# Interface mutations in a minibinder against a halobacterial anti-sigma-factor antagonist

## The starting design

The starting design is a 94-residue minibinder that sets its strands and helices against an anti-sigma-factor antagonist from Halobacteria. All structures and effects described here are computed, and none rests on a binding measurement.

Target sequence: MTAADPAITRVFDVLVARFPSQPTDQAVDELRAAVLAEIEESNPNGVVLDISGVNTLDSFFARVIAETAAMVELMGGTAIVAGMRPSVAITAAELGFDLGGVETARDTDHALSQLGVRAAEETRNE

Starting binder sequence: GVLKQEEFEFDYFSPDTGRDITVKVKESILEATDDYVIVAMSILITDKNGNEIFSDSFTVKVKRKEYDELKAGVKDPEDAVVLFFQLKNIARRQ

Much of the binder gathers around the target helix running from Pro86 to Leu95. Binder Phe10, Tyr12 and Val81 cover target Ile90, while binder Ser14, Thr17 and Arg19 make polar contacts with target Glu94. The binder's helix 2 continues along the following target loop, where its Arg92 and Arg93 pair with target Asp98 and Glu103, respectively.

Each step mutates the reference, meaning the best design so far, and is judged against it. The starting design is the first reference.

## Around the target's Pro86–Leu95 helix

Step 1 is Arg19Pro, and the predicted call is far worse. In the reference, Arg19 on binder strand 2 lies against target Glu94 and forms a salt bridge with it. The variant cannot be placed on the target with confidence, so its contacts are unknown. Proline lacks both the positive charge and a backbone amide hydrogen, and may disrupt the strand as well as the charge pair.

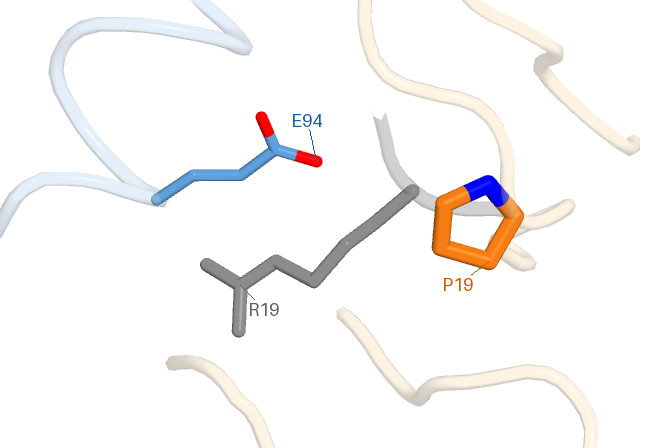
Arg19Pro beside target Glu94, with the old side chain in gray, the new one in orange and the target in blue. These views use one predicted model apiece and draw its polar contacts as dashes; the text counts only contacts that most of the models share.

In step 2, the Phe54Asn form of the binder is predicted to grip the target more tightly. Phe54, on strand 4, rests against target Ala93, whereas asparagine hydrogen-bonds to that residue's backbone. Nearby packing shifts, with binder Ile45 replacing Ile53 against target Glu94, and binder Glu69 loses a hydrogen bond to target Arg106. A small polar group probably suits this stretch of backbone better than a ring does. Asn54 is carried forward.

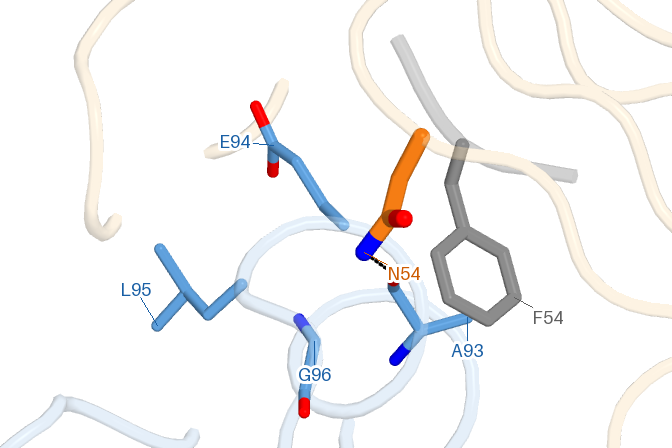
Phe54Asn with target Ala93, Glu94, Leu95 and Gly96.

Step 3 introduces Thr17Lys, and in the modelled complex this variant binds about as favorably as the reference. The binder loop residue gives up its hydrogen bond to target Glu94 but stays in contact with it. Binder Asn54 gains a hydrogen bond to the Glu94 backbone, which may offset the loss. Thr17 is retained.

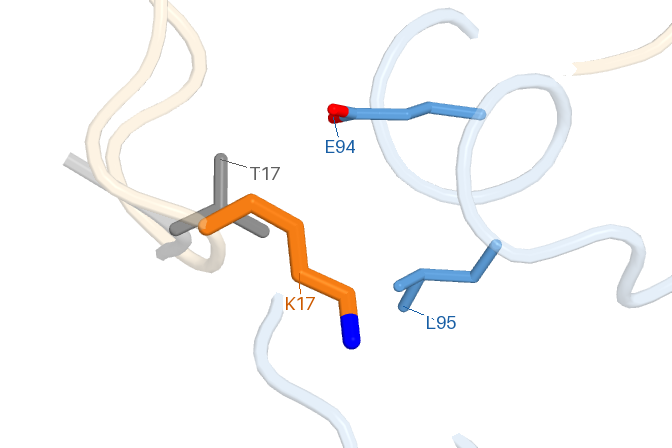
Thr17Lys near target Glu94 and Leu95.

For this binder, Val81Tyr in step 4 is predicted to hinder binding severely. Val81, on helix 2, fits against target Ala89 and Ile90, and no reliable arrangement of the complex emerges with tyrosine. The likely cause is that this close, nonpolar contact has no room for a large ring with a hydroxyl tip. Valine stays.

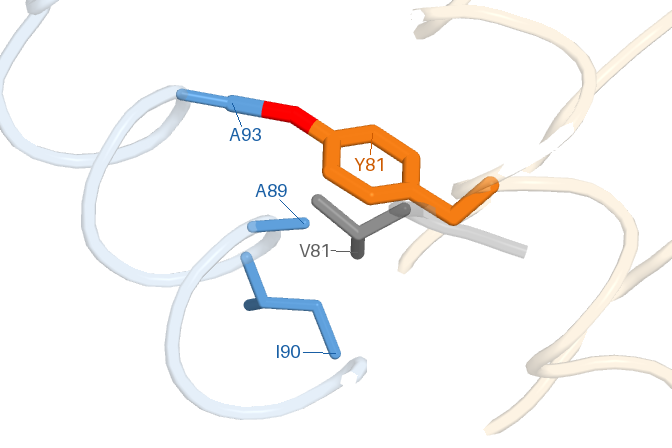
Val81Tyr with target Ala89, Ile90 and Ala93.

Step 5 is Asp16His, for which the computed call is no real difference. Asp16, in the binder loop, touches target Thr91; histidine keeps that contact and also reaches target Asp58 and Leu95. The wider footprint brings no evident advantage, for reasons the contacts do not reveal, and the reference is unchanged.

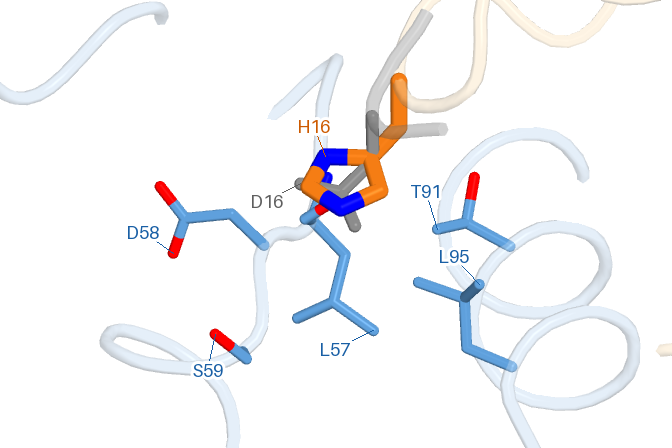
Asp16His among target Leu57, Asp58, Ser59, Thr91 and Leu95.

## The surroundings of target Glu103 and Glu94

In step 6, the Arg93Lys form is expected to grip the target about as tightly as the reference. Arg93, on binder helix 2, lies along target Glu103 and forms a salt bridge with it, whereas lysine only grazes target Glu103 and Gln114. The retained positive charge may be enough here, or the bridge may contribute little. Arg93 is kept.

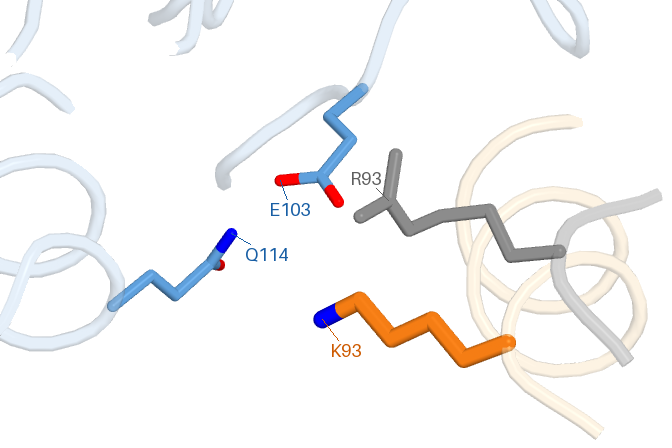
Arg93Lys with target Glu103 and Gln114.

Step 7 combines Ser14Ile and Glu69Trp, and the modelled variant binds less favorably than the reference. On binder strand 1, isoleucine replaces the serine hydrogen bond to target Glu94 with simple packing, and binder Thr17 and Ile21 lose their contacts with that glutamate. On helix 1, Glu69 only brushes target Arg106, while tryptophan leans on target His110. Depriving the Glu94 carboxylate of polar partners is a plausible cost, although neither mutation is tested alone. Both are dropped.

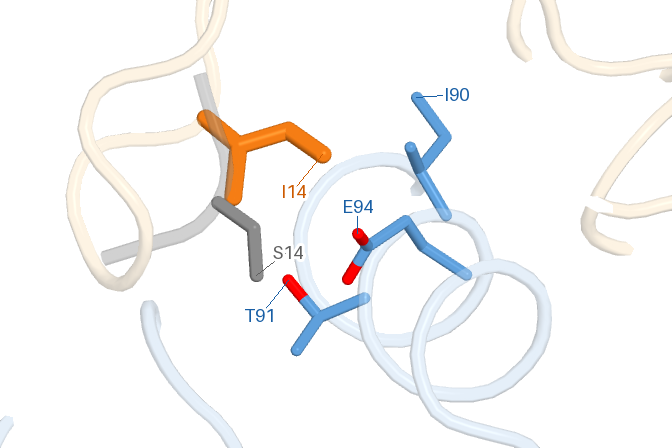
Ser14Ile with target Ile90, Thr91 and Glu94.

In step 8, Asp16Ala together with Glu66Lys is predicted to help binding. Ala16 preserves the loop's contact with target Thr91. Glu66, on binder helix 1, has no lasting target partner, but lysine forms a salt bridge with target Glu103 and hydrogen bonds to target Gln114 and the Thr104 backbone. Binder Glu69 also settles against target Arg106 and His110, while binder Phe85 loses touch with target Ala89 and Ala93.

The charge reversal near Glu103 is an attractive explanation, but removing an acid near target Asp58 could also contribute, and the effects are not separated. Both mutations enter the reference.

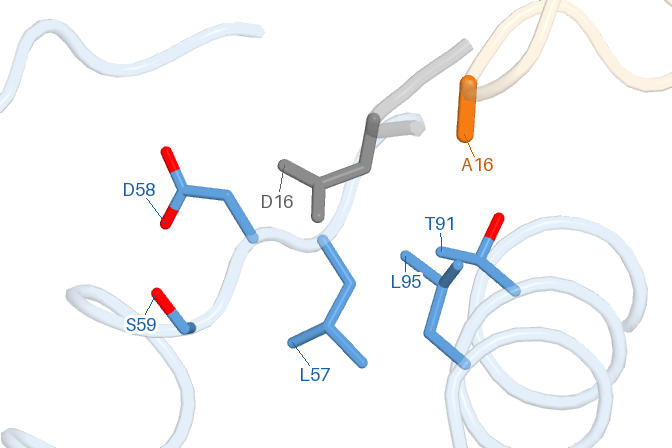
Asp16Ala among target Leu57, Asp58, Ser59, Thr91 and Leu95.

Step 9 pairs Ile45His with Asn89Thr, and the predicted call is worse. On binder strand 3, histidine touches target Ala93 and Glu94 as isoleucine does. On helix 2, threonine stays against target Gly101 but lacks the asparagine's hydrogen bonds to the backbone of target Leu99 and Gly101. Binder Arg92 also loses contact with target Gly100. The penalty could reflect the shorter reach at position 89, the more polar ring at position 45, or both. Neither mutation is kept.

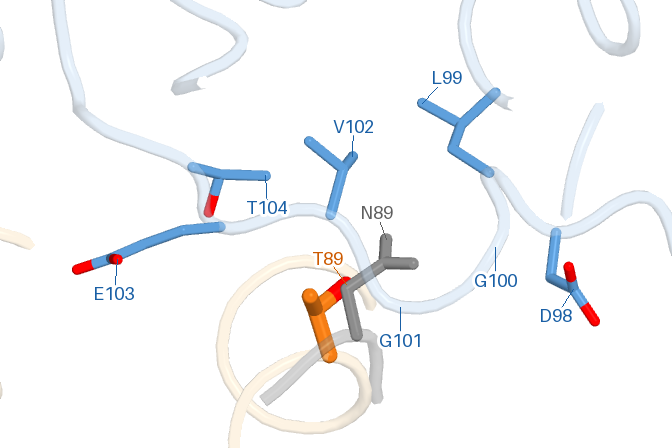
Asn89Thr alongside target residues Asp98 to Thr104.

In step 10, the Thr17Arg form is computed to hold the target about as tightly as the reference. Arginine exchanges the threonine hydrogen bond to target Glu94 for a salt bridge, but binder Arg19 loses its own bridge to the same residue. One arginine appears simply to substitute for the other, and Thr17 remains.

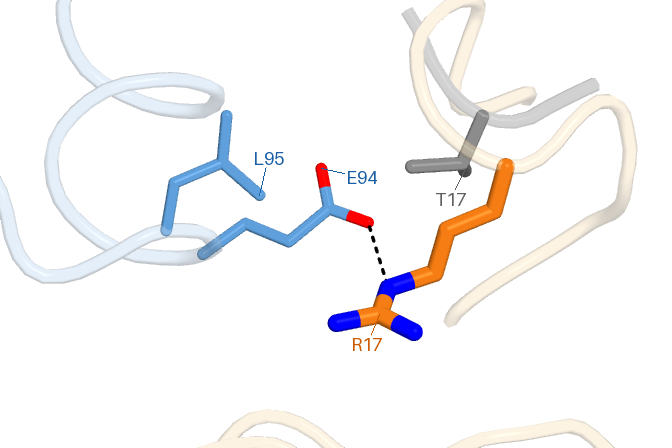
Thr17Arg near target Glu94 and Leu95.

Step 11 introduces Glu69Asp, and in the modelled complex the variant binds roughly as favorably as the reference. Binder Glu69 now hydrogen-bonds to the backbone of target Arg106 and rests against Arg106 and His110. The shorter aspartate scarcely reaches either, which suggests that these contacts add little. The reference keeps glutamate.

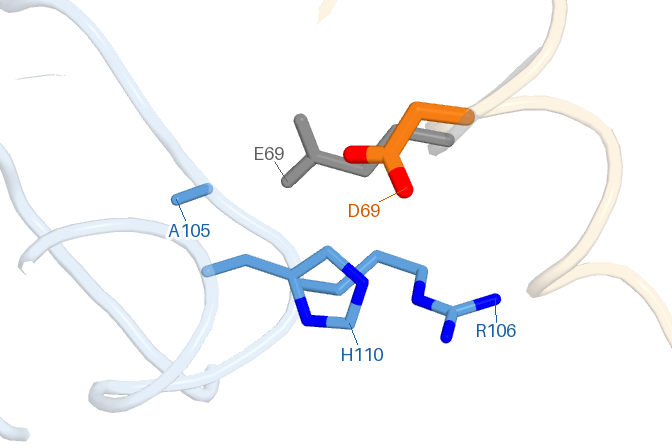
Glu69Asp with target Ala105, Arg106 and His110.

## Packing surfaces of the binder's helices and strands

For this binder, Phe85Ile in step 12 is predicted to help binding. The ring on helix 2 contacts target Met84, Ala92, Asp98 and Leu99. Isoleucine keeps Met84 and otherwise lies against Ala89 and Ala93 of the target helix. Binder Asn89 gains a hydrogen bond to the backbone of target Val102, although binder Arg92 parts from target Gly100. The compact, branched side chain may fit the alanine-rich helix face more closely. Ile85 is carried forward.

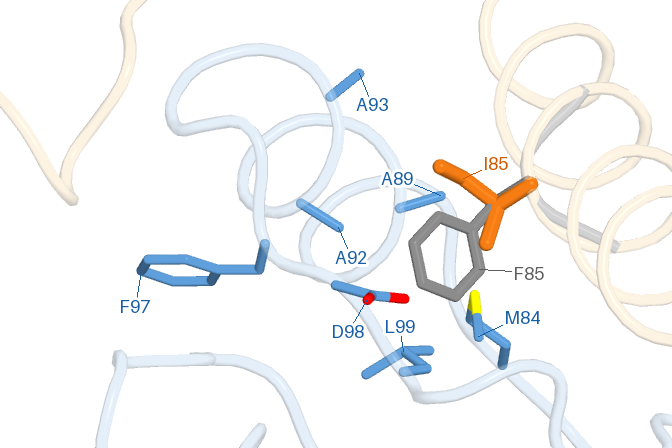
Phe85Ile among target Met84, Ala89, Ala92, Ala93, Phe97, Asp98 and Leu99.

Step 13 is Glu69Gln, and the computed call is essentially no difference. Glutamine stays against target His110 but loses both the packing and the backbone hydrogen bond at target Arg106. Together with the aspartate result, this implies that neither the charge nor the full reach of Glu69 is critical. The mutation is not adopted.

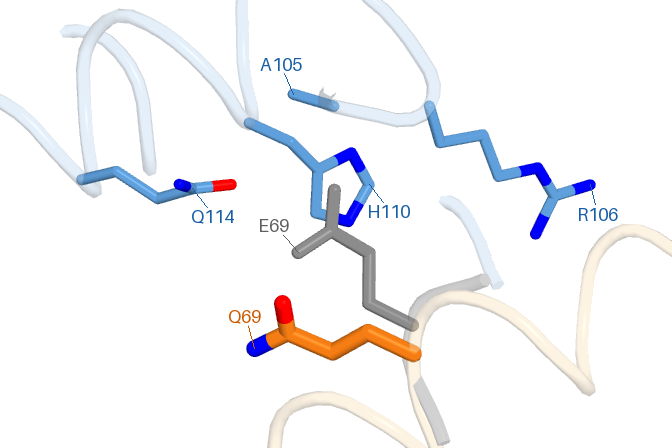
Glu69Gln with target Ala105, Arg106, His110 and Gln114.

In step 14, the Asn89Ile form is predicted to grip about as tightly as the reference. Binder Asn89 hydrogen-bonds to the backbone of target Gly101 and Val102. Isoleucine instead nestles against target Leu99, Val102 and Thr104, and the binder's own Ile90 also meets Thr104. Nonpolar contact seems to repay the lost hydrogen bonds, a compensation not seen with the smaller threonine in step 9. Asn89 stays.

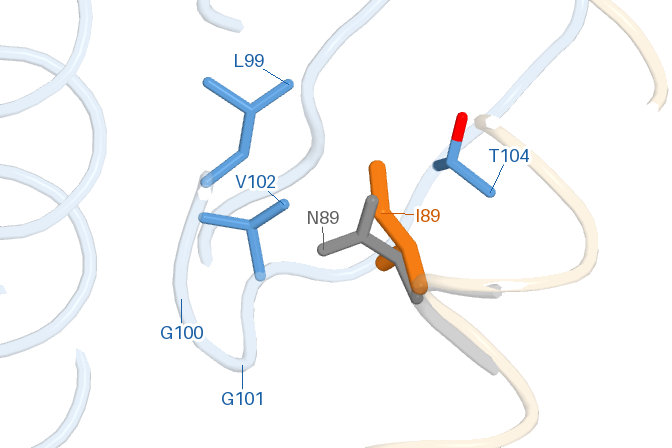
Asn89Ile alongside target Leu99, Gly100, Gly101, Val102 and Thr104.

Step 15 introduces Ile45Phe, and the modelled variant binds much as favorably as the reference. Either side chain contacts target Ala93 and Glu94 from strand 3. With the ring present, binder Asn54 moves its hydrogen bond from the backbone of Ala93 to that of Glu94, and binder Thr17 and Ile21 no longer press against Glu94. Binder Ile85 and Arg92 pick up target Ala92 and Gly100, respectively. The gains and losses apparently cancel, and Ile45 is retained.

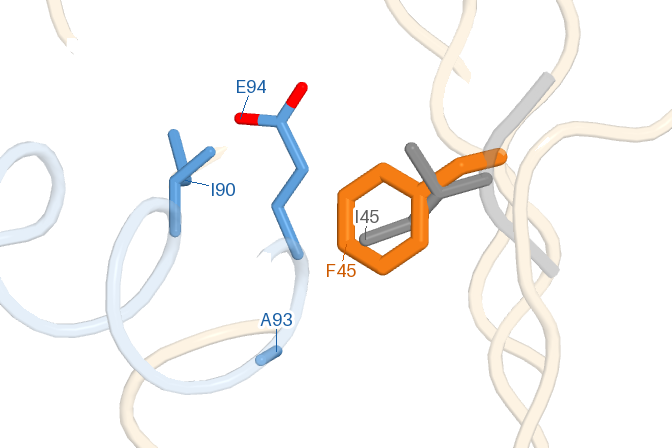
Ile45Phe with target Ile90, Ala93 and Glu94.

In step 16, Tyr12Met is expected to be roughly binding-neutral. Methionine on strand 1 covers target Ile90 as tyrosine does, and binder Arg92 gains contact with target Gly100. The position seems to supply nonpolar surface without needing an aromatic ring or a hydroxyl. Tyr12 remains.

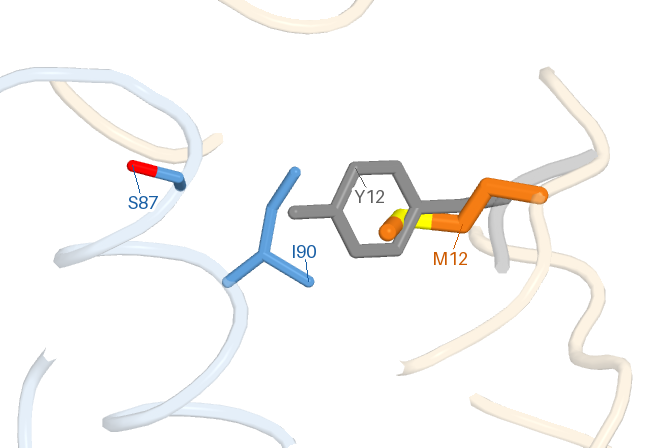
Tyr12Met near target Ser87 and Ile90.

## The resulting complex

The best design of the series is the reference established in step 12, carrying Asp16Ala, Phe54Asn, Glu66Lys and Phe85Ile. Its predicted binding is far better than that of the starting design, and its interface is modelled with confidence.

Final binder sequence: GVLKQEEFEFDYFSPATGRDITVKVKESILEATDDYVIVAMSILITDKNGNEINSDSFTVKVKRKKYDELKAGVKDPEDAVVLFIQLKNIARRQ

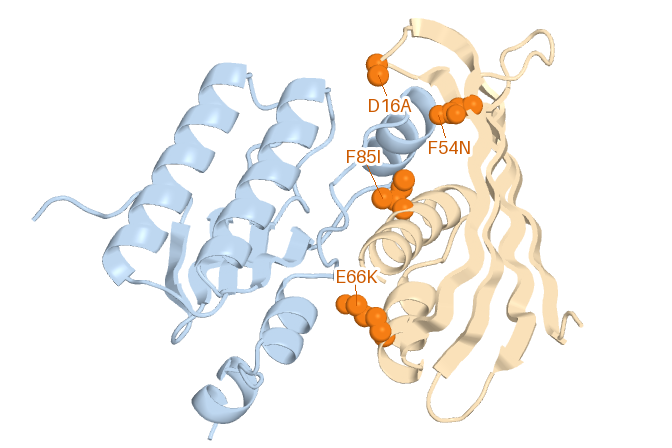
The whole final complex, with the target in pale blue, the binder in pale orange and the side chains that differ from the start as orange spheres.

## What the target wants from a binder

The predictions favor close nonpolar packing on target Ala89, Ile90 and Ala93. Compact, branched residues serve best among those tried at binder positions 81 and 85, with Phe10 and either tyrosine or methionine at position 12 covering target Ile90. At binder position 54, an asparagine that bonds to the target backbone is preferred to phenylalanine.

They also favor polar partners for the target's acids. Binder Ser14, Thr17 and Arg19 surround target Glu94, binder Arg92 meets target Asp98, and binder Lys66 and Arg93 meet target Glu103, although the gain with Lys66 is seen only alongside Ala16. Binder position 89 can engage the target loop through either asparagine hydrogen bonds or isoleucine packing. Added positive charge at position 17 and conservative changes at positions 69 and 93 make little predicted difference.

The predictions argue most strongly against proline at binder position 19 and a residue as bulky as tyrosine at position 81. They also disfavor the pairs Ser14Ile with Glu69Trp and Ile45His with Asn89Thr, each of which removes hydrogen bonding to the target.